# Minibinder replacements against Acetobacter GCN5

The target was the N-acetyltransferase GCN5 from Acetobacter.

Target sequence: MTPLAPIIWRAMTPDDLDATQDLAAHIHTDYPESHEVFTQRLTVAPEGCHVLASPNGLEGYMISHPWQGTITPALNTLLPPLPAHPDRWYIHDLALSEAARGQGFAQQAITLAEQAARARKLARLTLVSTRHALRFWYKQGFEPETIPPAEHTILASYDPEAQLLSRALSP

Starting binder: SRDWEDRAQVARLIIGYIKANGIKMKNRDKFELVQELMEFIAEKRRERGEDADVSDEEIEEELRRRIAERRERQQQ

In silico complex, binder last:
């Protein structure tokens, strides 16, 4: 029996961008994001961008970056001028191929996001969860945050039942 | 550190310029431009002070110059 080659998280590079966008379009068929969005995120916060790589290609990716407050970035848009004093680490997207699910890779990605947050001295992780992912994120210790009513339209663009979630970093 | 803010500024300007002018560029070349503009900003801060702002106009002028230089090399 031939040993299987490892499937591992590693830092995203510019050479990964085309494959990442292709995988994202396959996983998020209803909400594709443009190449420019991935390009900007990798430029802004390379330490928050990772790919789950195997010899056969990419099996997942994570896009994350510093952020401030409960204001939710809109899907498929370039980030506005960034806050001078970020107070949390935002996970924009964490996506796994069907073959990679259920094997602890999402939990590994969360650990990578925590490491990036600690390096920036930020105390919280935050993200927007769709309805079908809420149970997973609750199991990871995330809890809903209250958002200003003016932000509800952006949140609903993700999913009518989407929630802004946050969690303190592990001790 | 202002590194995060500078990267966001540079990315916005490169992406906007490329889109507005219909420029096709490989991903590696885009990121080379990022590094070049980040060094330009760092040079300006060595001249002016660590907290100095480098304006969008200054960065755009440098970006235009570097893209023009790349196009000239491609015609050789």

All structures and effects described here came from computation, and none was measured experimentally.

1. The first mutant changed W to F at position 4, in binder helix 1, where tryptophan lay against target P66, L82, P83 and R120. It ranked about level with the starting design, which remained the parent. F4 kept P66, L82 and R120 and exchanged P83 for V44, so the smaller ring appeared to be an even trade.

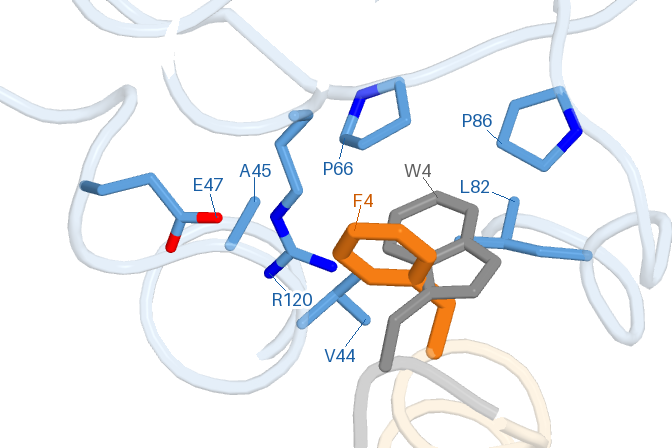
W to F at position 4, with the old side chain gray, the new one orange, and target residues including V44, P66, L82 and R120 blue. Only one of the repeated predictions is pictured each time, with dashes for its possible hydrogen bonds; the discussion ignores those that don't recur across predictions.

2. In helix 2, the binder received N to S at position 27. The asparagine had touched target P14 and L17 and hydrogen-bonded to D18. This mutant ranked far lower and could not be placed reliably on the target. In this parent, the pose may have depended on contacts beyond serine's reach.

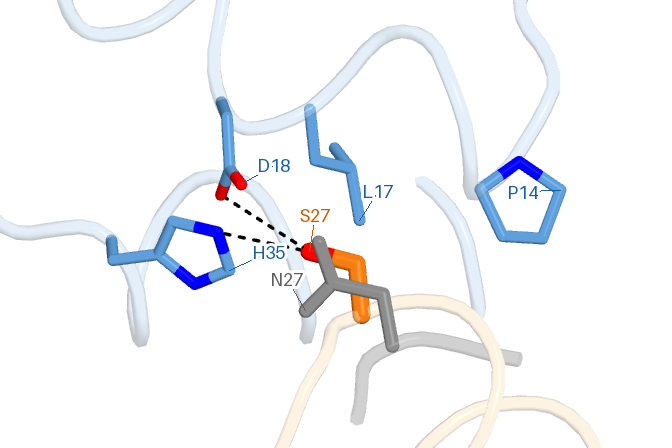
N to S at position 27, beside target P14, L17, D18 and H35.

3. A to N at position 11 replaced a helix 1 methyl group that rested on target Q40 and T43. The design ranked far lower, with no dependable pose. A larger, polar amide was probably hard to accommodate so close to the target helix.

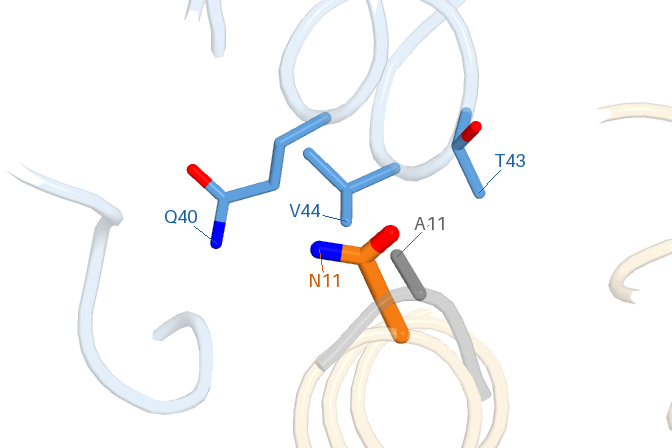
A to N at position 11, with target Q40, T43 and V44.

4. N to Y at position 27 exchanged the amide contacting target P14, L17 and D18 for an aromatic ring. The mutant ranked lower than the parent. Its placement was uncertain, leaving added bulk or loss of the D18 hydrogen bond as possible causes.

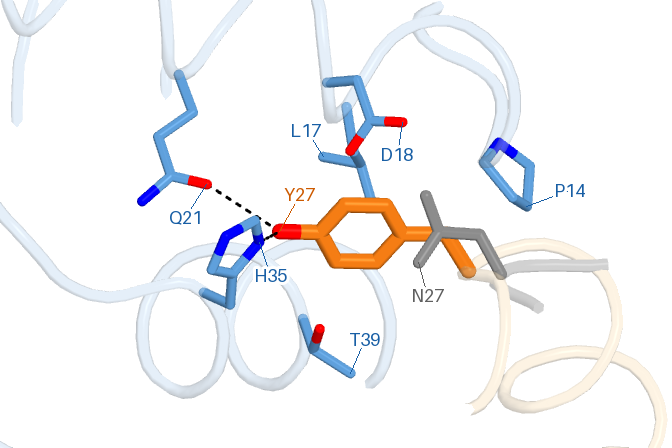
N to Y at position 27, near target P14, L17, D18 and Q21.

5. N to A at position 27 left only a methyl where the binder had met target P14, L17 and D18. It ranked far lower, and no convincing complex emerged. Alanine cannot form side-chain hydrogen bonds, which may have mattered here.

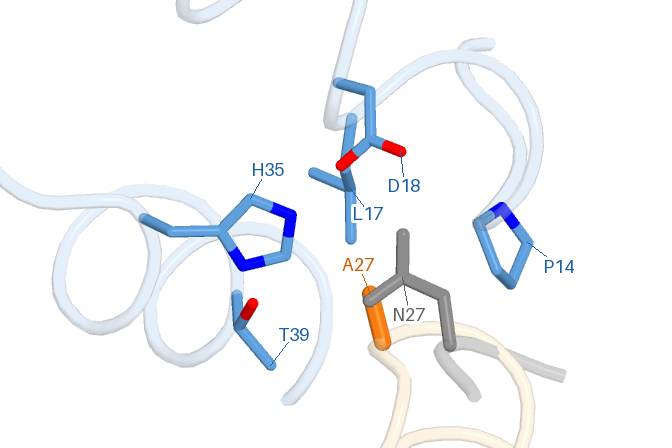
N to A at position 27, with target P14, L17, D18 and H35.

6. This mutant combined W to F at position 4 with A to V at position 8. Binder W4 had contacted target P66, L82, P83 and R120, while A8 had touched L82. The pair ranked higher and became the parent. F4 now lay on target V44 and P66, and V8 on V44 and P81. Binder R12 also reached P81, while R7 lost its packing against target T43. Since F4 alone had been neutral, valine's extra nonpolar bulk probably supplied the gain, possibly in cooperation with the smaller ring.

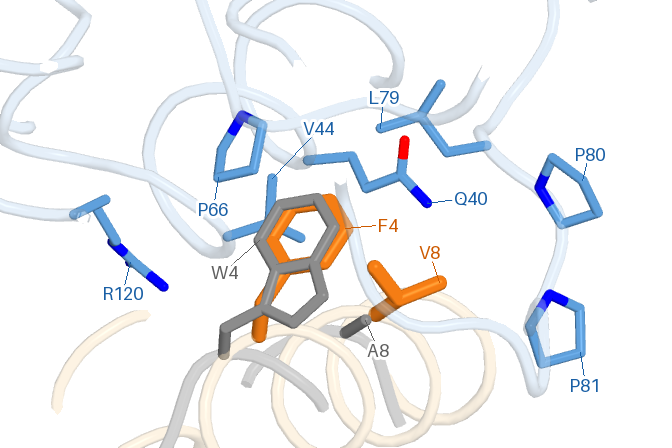
W to F at position 4 and A to V at position 8, with target V44, P66 and P81.

7. R to P at position 12 was paired with K to A at position 30. Binder R12 had rested on target P81, and K30 had only grazed H35 and T39. The mutant ranked far lower and lacked a reliable pose. Proline likely disrupted the backbone hydrogen bonds of helix 1, although neither replacement was tested alone.

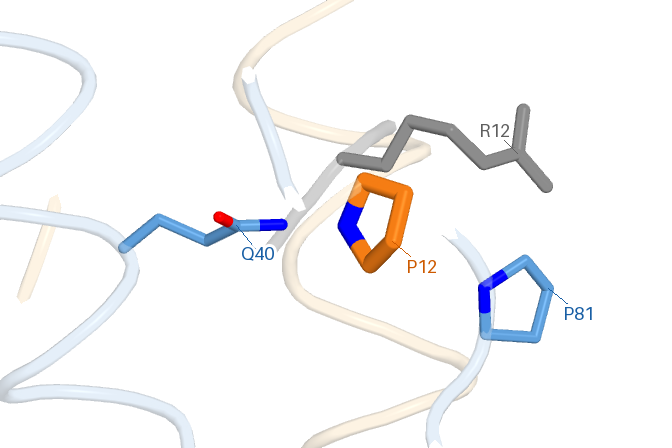
R to P at position 12, beside target Q40 and P81.

8. Next came E to H at position 5 with N to R at position 27. Binder E5 had skimmed target L82, A84, H85 and P86; N27 had touched P14 and L17 and hydrogen-bonded to D18 and the P14 backbone. Together they ranked far lower, and the pose was unresolved. Arginine may have been too long for its site, but its effect could not be separated from histidine's.

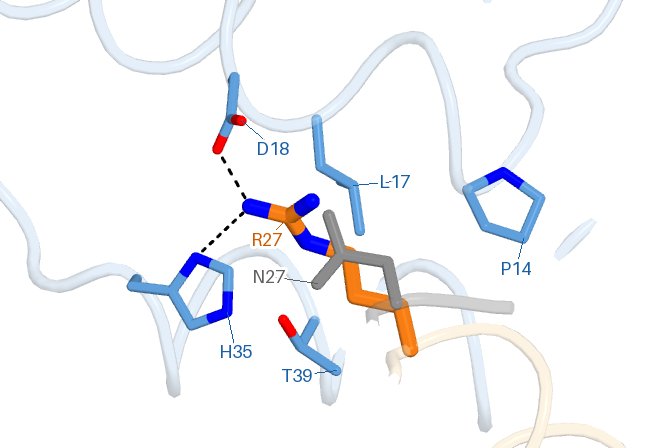
N to R at position 27, with target P14, L17, D18 and H35.

9. N to K at position 27 accompanied F to E at position 31. Binder N27 had engaged target P14, L17 and D18, and F31 had covered P14, L17, T39, L42 and T43. This combination ranked far lower, without a trustworthy placement. Burying a carboxylate on that largely nonpolar patch was plausibly costly, though lysine could also have contributed.

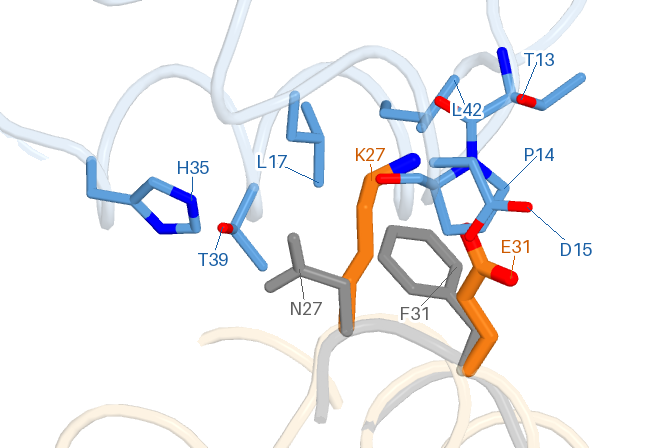
N to K at position 27 and F to E at position 31, overlaid on the parent's pose near target P14, L17, T39 and L42.

10. The replacements were R to L at position 28 and V to W at position 34. Binder R28 had formed a salt bridge with target D15, and V34 had sat against T43. The mutant ranked far lower, and its position on the target was unclear. Loss of the charge pair, crowding by tryptophan, or both could have been responsible.

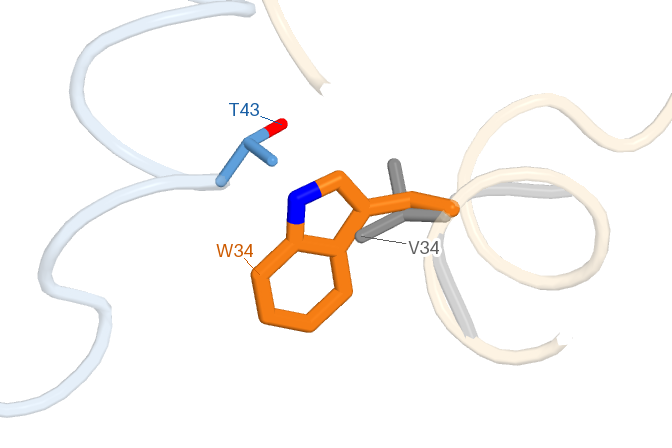
V to W at position 34, overlaid on the parent's pose beside target T43.

11. R to N at position 12 shortened the side chain that leaned on target P81. Ranking higher, this mutant became the parent. N12 hydrogen-bonded to target Q40 and the backbone of L79, while binder A11 lost its contact with Q40. The compact amide seemed to bridge a target helix and loop, which may have outweighed the lost packing.

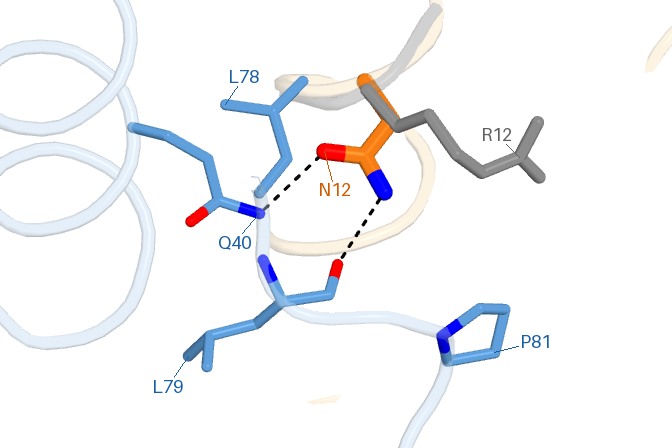
R to N at position 12, with target Q40, L78, L79 and P81.

12. K to I at position 30 altered a residue that only brushed target H35 and T39. The design ranked higher and was carried forward. I30 made only marginal contact with T39, while binder N27 gained a hydrogen bond to the target P14 backbone. Isoleucine's own contacts did not explain the gain, which may have been indirect.

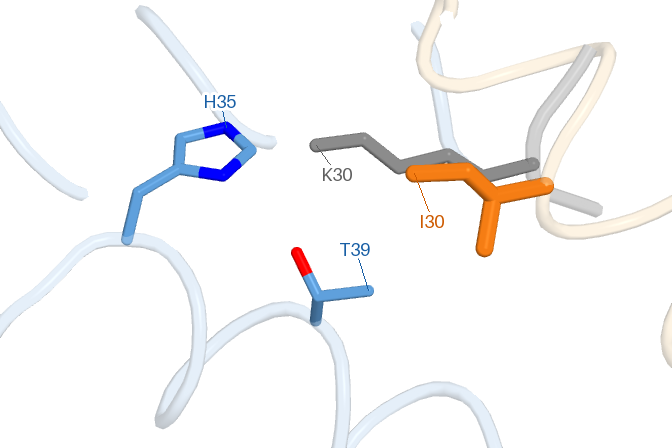
K to I at position 30, near target H35 and T39.

13. F to P at position 4 removed the aromatic ring lying on target V44 and P66. The result ranked far lower and gave no credible pose. Proline probably could not fill the ring's space and may also have distorted the start of helix 1.

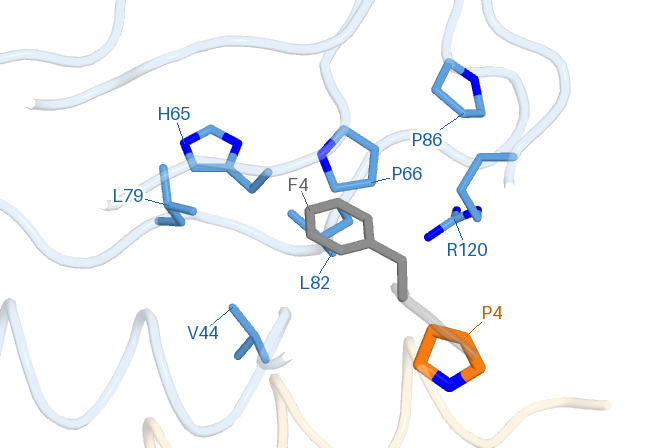
F to P at position 4, with target V44, H65, P66 and L82.

14. N to S at position 27 was tried on the current parent, where asparagine touched target P14 and L17 and hydrogen-bonded to D18, H35 and the P14 backbone. It ranked higher and became the parent. S27 hydrogen-bonded to target H35 and T39. Binder F4, I30 and F31 gained packing on target H65, T39 and L42, respectively, while A11 lost T43 and I15 lost E36. The replacements accumulated since mutant 2 may have allowed a slightly different seating that suited the short hydroxyl side chain.

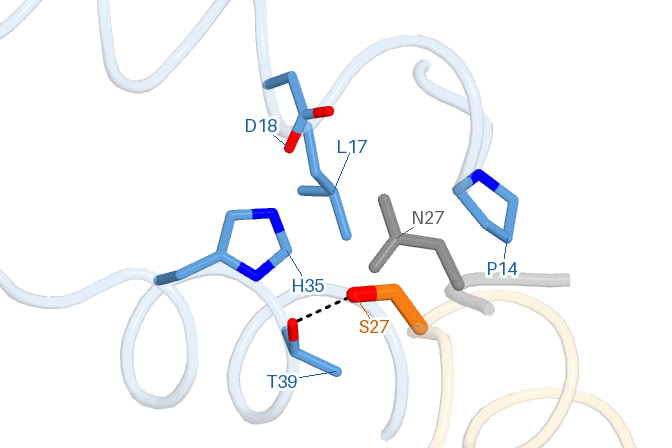
N to S at position 27, with target P14, L17, D18, H35 and T39.

15. F to A at position 4 trimmed away a ring surrounded by target V44, H65, P66, W67, L82 and P86. This mutant ranked far lower and could not be positioned with confidence. As with proline, the likely cost was an unfilled, largely hydrophobic pocket.

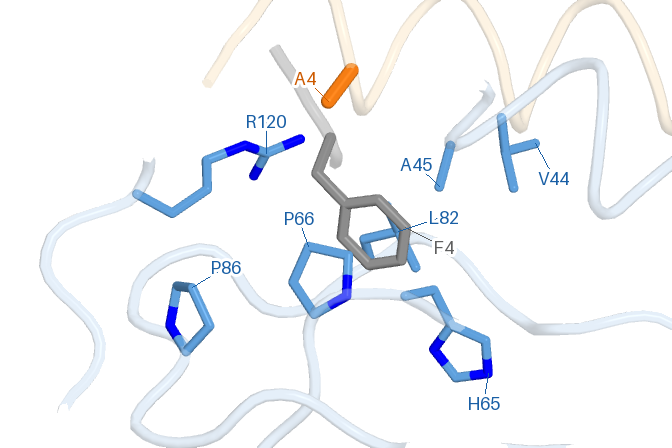
F to A at position 4, among target V44, H65, P66, L82 and P86.

16. E to Y at position 5 replaced a glutamate that hydrogen-bonded to target H85. The mutant ranked lower, so the parent was retained. Y5 lay against target L82 and binder V8 reached L79, but F4 lost L82 and P86. Tyrosine gave up the hydrogen bond and may have competed with F4 for the same loop.

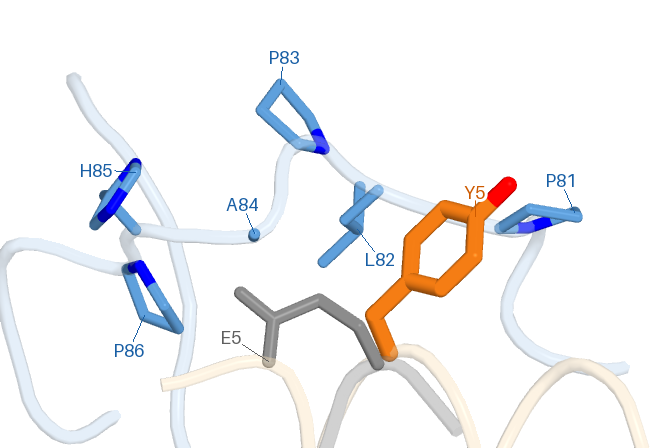
E to Y at position 5, near target L82, A84, H85 and P86.

The best design was mutant 14, which carried F4, V8, N12, S27 and I30. It ranked far higher than the starting binder, and its interface was predicted with confidence.

Final binder: SRDFEDRVQVANLIIGYIKANGIKMKSRDIFELVQELMEFIAEKRRERGEDADVSDEEIEEELRRRIAERRERQQQ

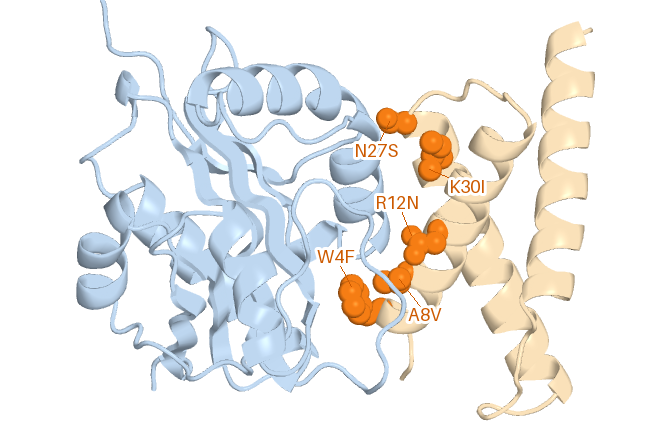
The final complex, with the target pale blue, the binder pale orange, and side chains that differ from the start as orange spheres.

On binder helix 1, the predictions favored an aromatic ring at position 4 against target V44, P66 and L82, with valine at 8 alongside. They also favored asparagine at 12, bridging target Q40 and the L79 backbone, and glutamate over tyrosine at 5, beside H85. On helix 2, they favored isoleucine over lysine at 30 and a small hydrogen-bonding residue at 27, where serine was preferred to asparagine only after the other replacements were in place.

The modelled interface also retained hydrophobic I15, F31 and V34, against target L78, L42 and T43, respectively. Binder D3, K19 and R28 formed salt bridges with target R120, E36 and D15. None of these binder residues was tested individually.

The predictions disfavored removing the aromatic ring at 4, enlarging A11 to asparagine, and placing alanine or tyrosine at 27. Evidence from paired replacements, and therefore less certain, also argued against proline at 12, long basic residues at 27, leucine at 28, glutamate at 31 and tryptophan at 34.